Side-chain swaps in a minibinder against bacterial IF-3

The target is bacterial translation initiation factor IF-3: MAKINLRVNWQIRARKIRVIDVDGKQLGIMTPEEGIRIAEEKGLDLVEVAPHASPPVCRIMDYGKYMYEQKKRAREAKKHRRSAELKEIKLRYDTAEHDYNFKIRHAEEFLRSGKRVKVTVVFRGREIVHTDLGRKMLERVISDLSGVANVEQPPKMDGRTMSTLLSPKPEILREEEGGRDAEDEDE

The starting design is a 67-residue, three-helix minibinder: SDDEDEARLEELKKELDELADAADKNPDNREKLWNEFFRIFDEFIVLLYESDEEFAKEFESFFEAYQ

A model of the two together, with the target as the first chain:
Amino acid sequence: MAKINLRVNWQIRARKIRVIDVDGKQLGIMTPEEGIRIAEEKGLDLVEVAPHASPPVCRIMDYGKYMYEQKKRAREAKKHRRSAELKEIKLRYDTAEHDYNFKIRHAEEFLRSGKRVKVTVVFRGREIVHTDLGRKMLERVISDLSGVANVEQPPKMDGRTMSTLLSPKPEILREEEGGRDAEDEDE
Amino acid sequence: SDDEDEARLEELKKELDELADAADKNPDNREKLWNEFFRIFDEFIVLLYESDEEFAKEFESFFEAYQ
């Protein structure tokens, strides 16, 4: 488990530091006191970004703004992970052709948008005797989506459901990356 | 997963150390190497915030105090 405490301004303990300006230009090696003065003249902070370097490396930046922006980026990354993590499509062993086609089109859309898809056949009561038909339904789904998906998990029975897990093919992800808007984001 | 996140964090940490060392030793490419360092540093901080509850708690405490 990695821990990091970013030392800022007077928290910096090194005798000498390498200072990088807000624009990325190296200002050279100096004392923390000198680096803080330069940062203060610009209304900014001095932040120790590489404490293990010799000498430690510090950067001049607006620390509060930087950390706020990284928090925002982290929220967006979590949102995209959850959005792309898993969508579920539910079927019955006897799903009618029209409803099947509708649901497969949705599964394809999810896969093309970079989402993993779990396809589940639910058995209720005496329907449990039809597990062979449920398996055939999922095998059909896998075949119908083989152009856009790899099988991450083959059909597997668990309690009263049978499911398979599909992941987008890498080549599909590359094709879609260039500007497709996600229509359904998780709230 | 936690194991995958921790492995990625260690990988990023190694890259940051190597880039800082390279920038120190290579004046001709120093600006380019620092640019790459900070690109990776941004990724490292985002991943830390996402994956390390202690870091996220300290960060949120800092942000509230800073405001």

All the complexes here are computer models, so both the contacts and the binding outcomes are predictions rather than measurements.

The binder lays its second helix along the target. Its Trp34, Phe37 and Phe38 cover a strand surface that includes target Ile20, Val49 and Val57, and its Phe41 sits where that surface meets target Tyr66. The rest of helix 2, together with helix 3, meets the target helix running from Tyr63 to Arg81, while helix 1 touches the edges. Each mutant is built on the best design so far, which I'll call the template.

1. Mutant F41K/E50D is predicted to bind far more weakly, and no reliable pose emerges. In the template, binder Phe41 packs against target Leu6, Val49 and Tyr66, and Glu50 forms a salt bridge with target Arg81. A lysine charge in that greasy pocket is the likelier problem, although the shorter aspartate may also struggle to reach Arg81.

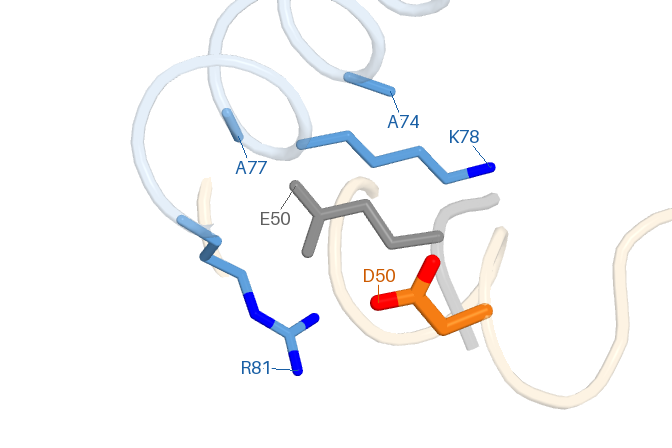
E50D overlaid on the template pose near target Ala74 and Arg81, with the old side chain gray, the new one orange and target residues blue. Dashes in these pictures mark polar contacts in a single prediction; the description keeps to bonds found in a majority of the models.

2. If you make A20F, predicted binding drops sharply. Binder Ala20, on helix 1, only grazes target Ala53, and with phenylalanine there the model cannot place the binder with confidence. The ring may be too bulky for the space, but there are no new contacts to check that against.

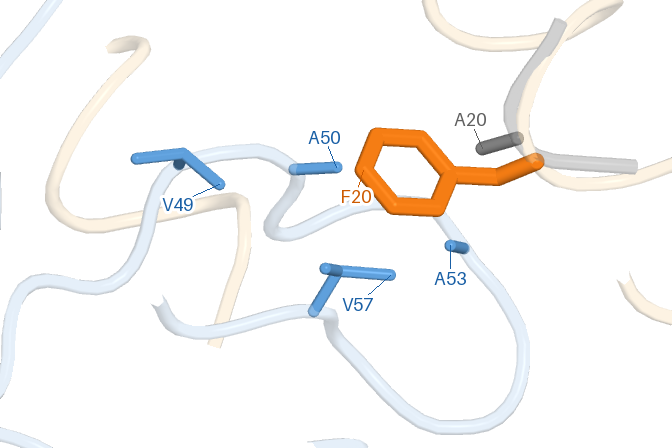
A20F overlaid on the template pose, near target Val49, Ala50, Ala53 and Val57.

3. Next is F38D, which gives a looser predicted binder than the template. Binder Phe38 lies against target Ile20, Val49 and Arg59. Aspartate makes a salt bridge with Arg59 but leaves the two hydrophobic residues, and binder Trp34 loses its hydrogen bond to target Gln26. The ion pair apparently does not repay the lost packing.

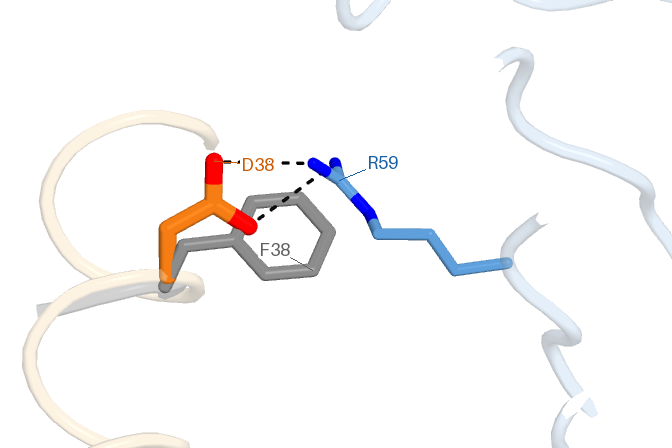
F38D beside target Arg59, with the old binder overlaid on the new pose.

4. The model suggests that E50R leaves affinity about where it was. Binder Glu50 rests on target Ala74 and pairs with Arg81, whereas arginine rests on Ala77 and brings its positive charge close to Arg81. Since reversing the charge costs so little, that salt bridge probably contributes little. The template stays.

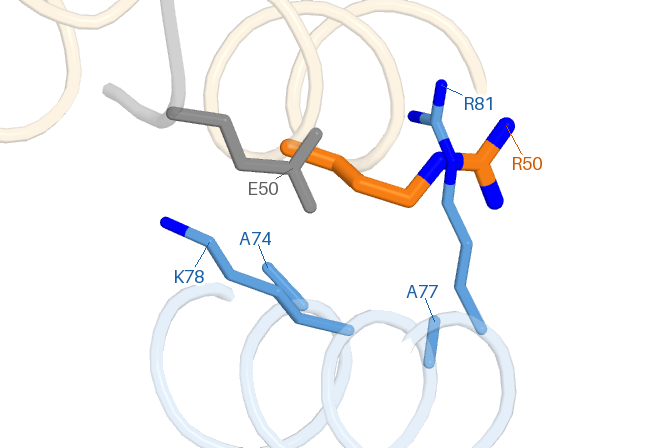
E50R among target Ala74, Ala77, Lys78 and Arg81.

5. Y49F makes the binder stickier in the prediction, and this becomes the template. Binder Tyr49 packs on target Lys71 and Ala74, while phenylalanine lies against Met67, Gln70 and Lys71. Dropping the hydroxyl seems to let the ring settle against methionine and the carbon stems of the polar residues. Binder Ile45 also picks up target Tyr66, and the gain comes despite lost salt bridges to target Arg73 and Lys3.

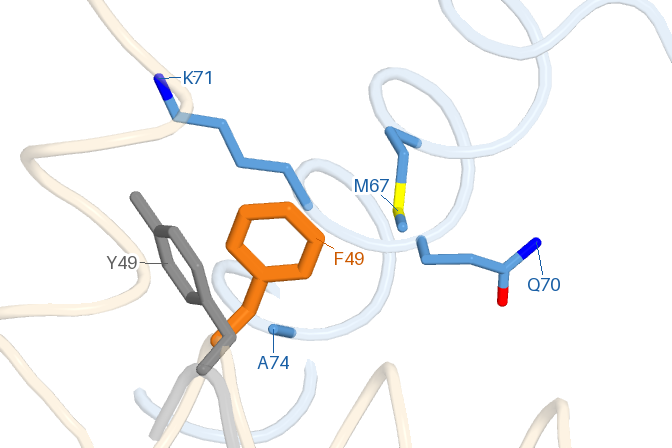
Y49F with target Met67, Gln70, Lys71 and Ala74.

6. Mutant D17S/F38Y roughly preserves predicted binding, so the template is unchanged. Binder Ser17 packs on target His52, which the aspartate hardly reached. Tyr38 keeps target Ile20 and gives up Val49 and Arg59, instead touching Gly24 and hydrogen bonding to its backbone. Tyrosine looks tolerable in this arrangement, though the serine could be masking a cost.

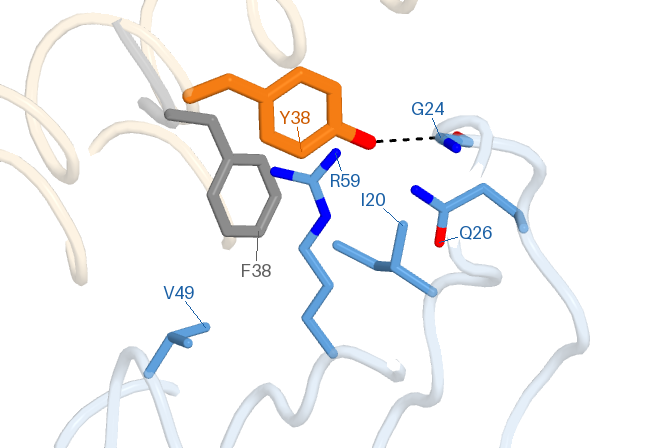
F38Y with target Ile20, Gly24, Gln26, Val49 and Arg59.

7. If you make L9M/F38Y, predicted binding goes down. Binder Leu9 brushes target Lys3, and methionine finds no lasting contact. This time Tyr38 touches target Ile20 and Arg59, with neither the Val49 contact of phenylalanine nor the hydrogen bond to Gly24. That uncompensated loss could explain the drop, but so could an effect of Met9 on the binder's own fold.

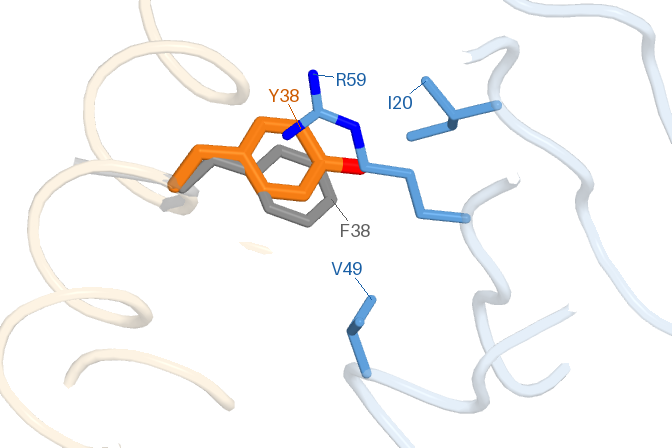
F38Y with target Ile20, Val49 and Arg59.

8. With A20L/F38I, the result is a looser binder in the model. Binder Leu20 skims target Ala50 and Ala53 just as alanine does, so the extra bulk buys no contact. Ile38 retains only target Arg59, losing Ile20 and Val49. A short, branched side chain probably cannot span what the ring covers, though either swap may contribute.

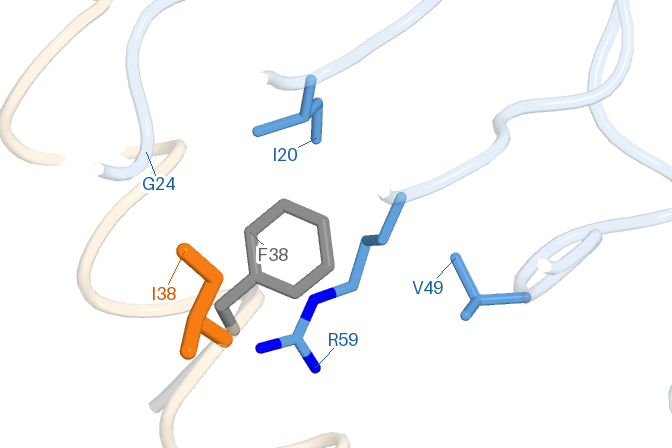
F38I with target Ile20, Gly24, Val49 and Arg59.

9. The model suggests that L9V/L48N lowers affinity. Binder position 9 trades a faint touch on target Lys3 for one on Ala2, and Asn48 still meets target Ile4, as leucine does. These contacts say little about the drop. A polar amide is plausibly a poorer partner for isoleucine, and both new residues favor helices less than leucine.

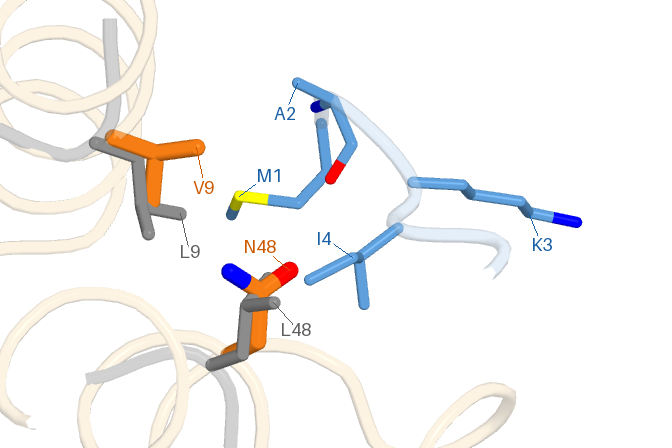
L48N and L9V near target Met1, Ala2, Lys3 and Ile4.

10. F49I/E50N leaves the binder about as sticky as before in the prediction, and is not carried forward. Binder Ile49 keeps target Gln70 and Lys71 and exchanges Met67 for Ala74. Asn50 gives up the salt bridge to target Arg81, but stays against Ala74 and Lys78 and hydrogen bonds to the Ala74 backbone. Position 49 seems able to take a nonaromatic hydrophobe, at least with this neighbor.

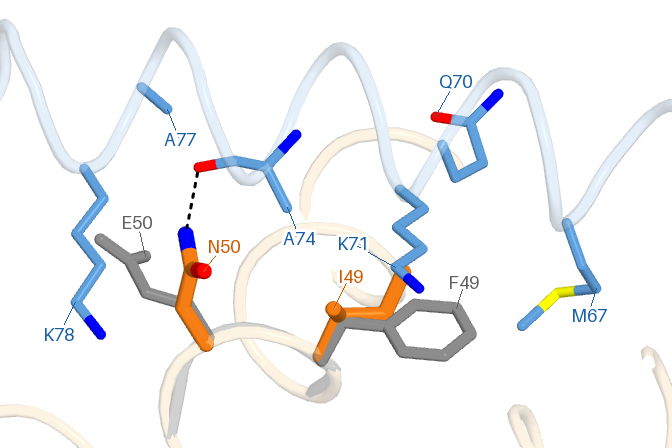
F49I and E50N along the target helix from Met67 to Lys78, with the old binder overlaid on the new pose.

11. Mutant F38Y/V46A has greatly diminished predicted binding. Binder Tyr38 again holds target Ile20 and Arg59 without Val49. Binder Val46 fits against target Gln70, Arg73 and Ala74, whereas alanine only just reaches Gln70 and Ala74. Because the other Tyr38 mutants fare better, I suspect the gap left at 46, although V46A is not tested alone.

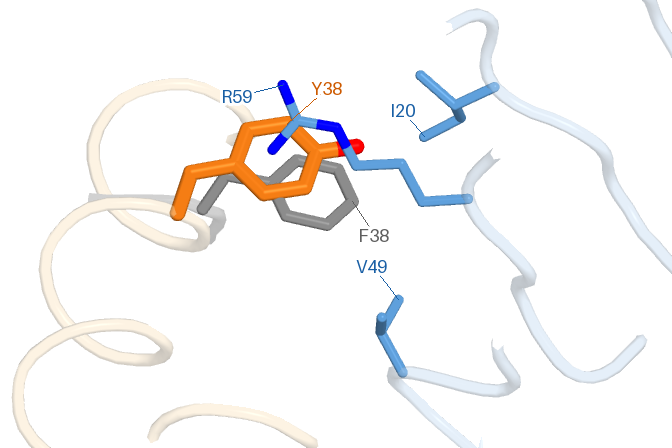
F38Y beside target Ile20, Val49 and Arg59.

12. If you make E58Q/F62Y, predicted binding goes up, and both swaps enter the template. On helix 3, binder Glu58 barely reaches target Ala2, while glutamine hydrogen bonds to Asn5. Phe62 has no consistent contact in the outgoing template, while tyrosine packs on target Gly64, where the lack of a side chain lets a ring approach the backbone. Binder Tyr66 also gains target Lys65. Helix 3 appears better engaged, but the credit cannot be divided.

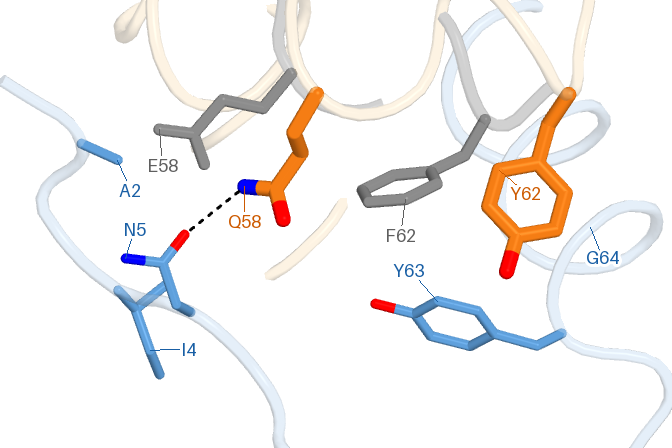
F62Y and E58Q near target Ala2, Asn5, Tyr63 and Gly64, with the old binder overlaid on the new pose.

13. Now take E31L/E50M, which is predicted to bind more tightly and becomes the template. Binder Glu31 makes no steady contact, whereas leucine packs on target Gly24. Met50 trades the Arg81 salt bridge for a longer stretch of the target helix, covering Ala74, Ala77 and Lys78. Binder Asp5 pairs with Arg81, and Trp34 regains its hydrogen bond to target Gln26. Extra nonpolar packing at both ends of helix 2 is a reasonable explanation for the pair's gain.

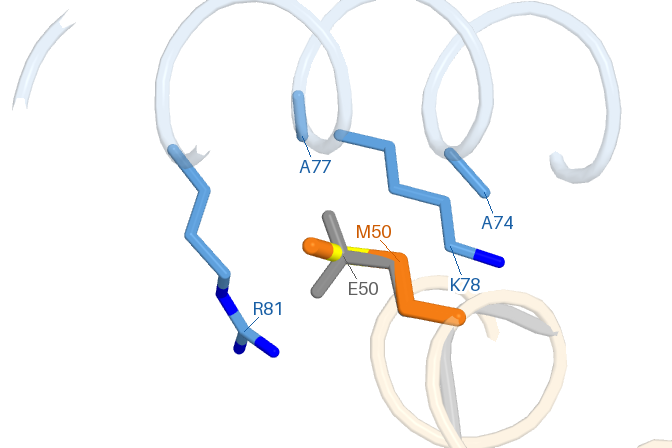
E50M with target Ala74, Ala77, Lys78 and Arg81, the old binder overlaid on the new pose.

14. The model suggests that F38M leaves affinity far lower. Binder Met38 keeps target Arg59 but loses Ile20 and Val49. The pose shifts, taking away the Leu31 contact with target Gly24 and the Trp34 hydrogen bond to target Gln26. Being hydrophobic is evidently not enough here, and the breadth of the ring seems to matter.

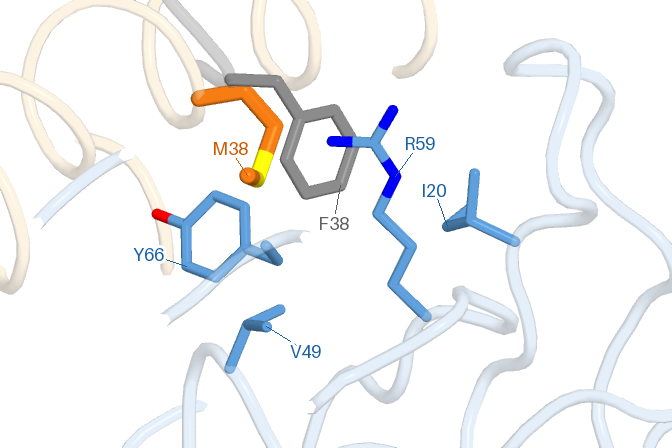
F38M with target Ile20, Val49, Arg59 and Tyr66.

15. F41M/F59I makes the binder much less sticky in the prediction. Binder Met41 touches only target Val49, where phenylalanine also reaches Leu6 and Tyr66. Binder Phe59 lies on target Tyr63 and Met67, and isoleucine keeps neither. The binder moves and its Asp24 loses the salt bridge to target Arg18. Removing a ring from each of two helices probably loosens the whole fit.

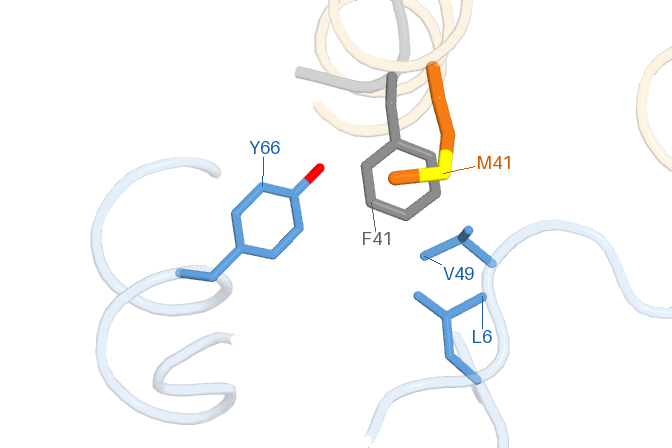
F41M with target Leu6, Val49 and Tyr66.

16. Mutant F41I shows diminished predicted binding. Like methionine, binder Ile41 holds target Val49 and loses Leu6 and Tyr66. The pose shifts again, pulling binder Phe37 off Val49 and Phe44 off target Ile4. This single swap isolates position 41, and suggests that its ring ties the target's strand surface, N-terminal loop and helix together.

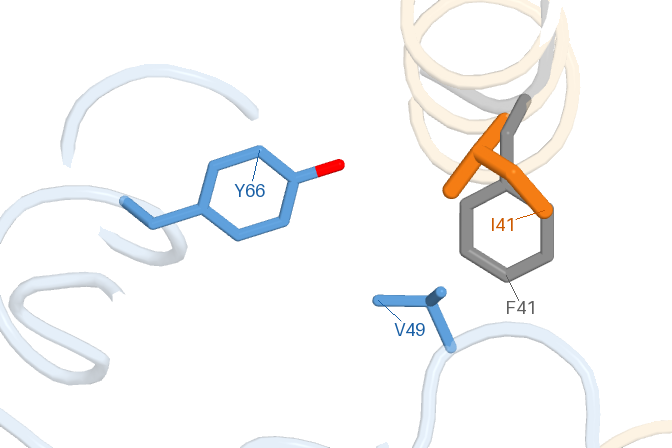
F41I with target Val49 and Tyr66, the old binder overlaid on the new pose.

17. If you make L47F/Y62F, predicted binding goes down. Binder Leu47 only brushes target Arg81, and phenylalanine makes no lasting contact. Phe62 packs on target Gly64 just as tyrosine does, and elsewhere binder Asp24 loses some packing on target Arg18. The contacts don't really explain this result or say which swap is responsible.

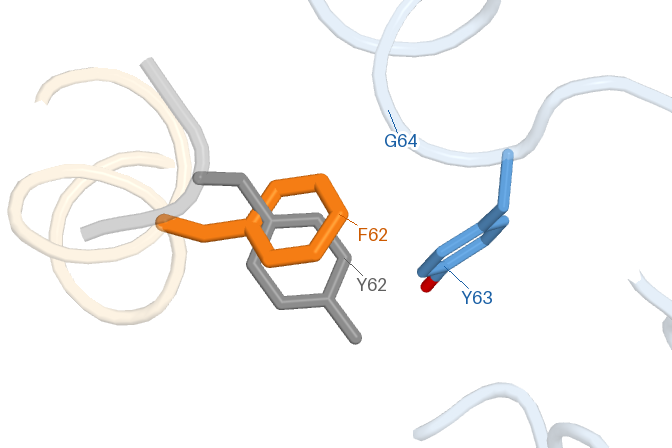
Y62F beside target Tyr63 and Gly64.

The best design overall is mutant 13, which carries E31L/Y49F/E50M/E58Q/F62Y. It has a confidently modeled interface and is predicted to bind far better than the start.

Its sequence is: SDDEDEARLEELKKELDELADAADKNPDNRLKLWNEFFRIFDEFIVLLFMSDEEFAKQFESYFEAYQ

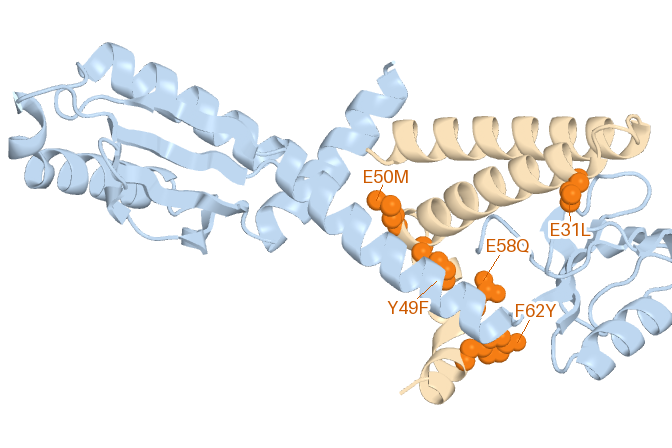
The whole final complex, with the target pale blue, the binder pale orange and the side chains that differ from the start as orange spheres.

So what does this target want? The predictions favor a hydrophobic stripe along binder helix 2, centered on two phenylalanines: Phe38 over target Ile20, Val49 and Arg59, and Phe41 between target Leu6, Val49 and Tyr66. Tyrosine at 38 breaks even in only one pairing, and every nonaromatic replacement at either position comes with a predicted loss. Binder Trp34, Phe37, Phe44 and Ile45 fill out the stripe, though no swap tests them.

Along the target helix, the predictions favor nonpolar packing despite all its lysines and arginines. That means phenylalanine over tyrosine at binder position 49 and, on the evidence of paired swaps, keeping Val46 and Phe59, as well as Leu48 against target Ile4. Position 50 tolerates several chemistries, with methionine favored in combination with Leu31. On helix 3, Gln58 and Tyr62 are favored together.

The things to avoid are a bulky ring at binder position 20, charged or smaller side chains at 38 and 41, and giving up hydrophobic packing to gain a salt bridge.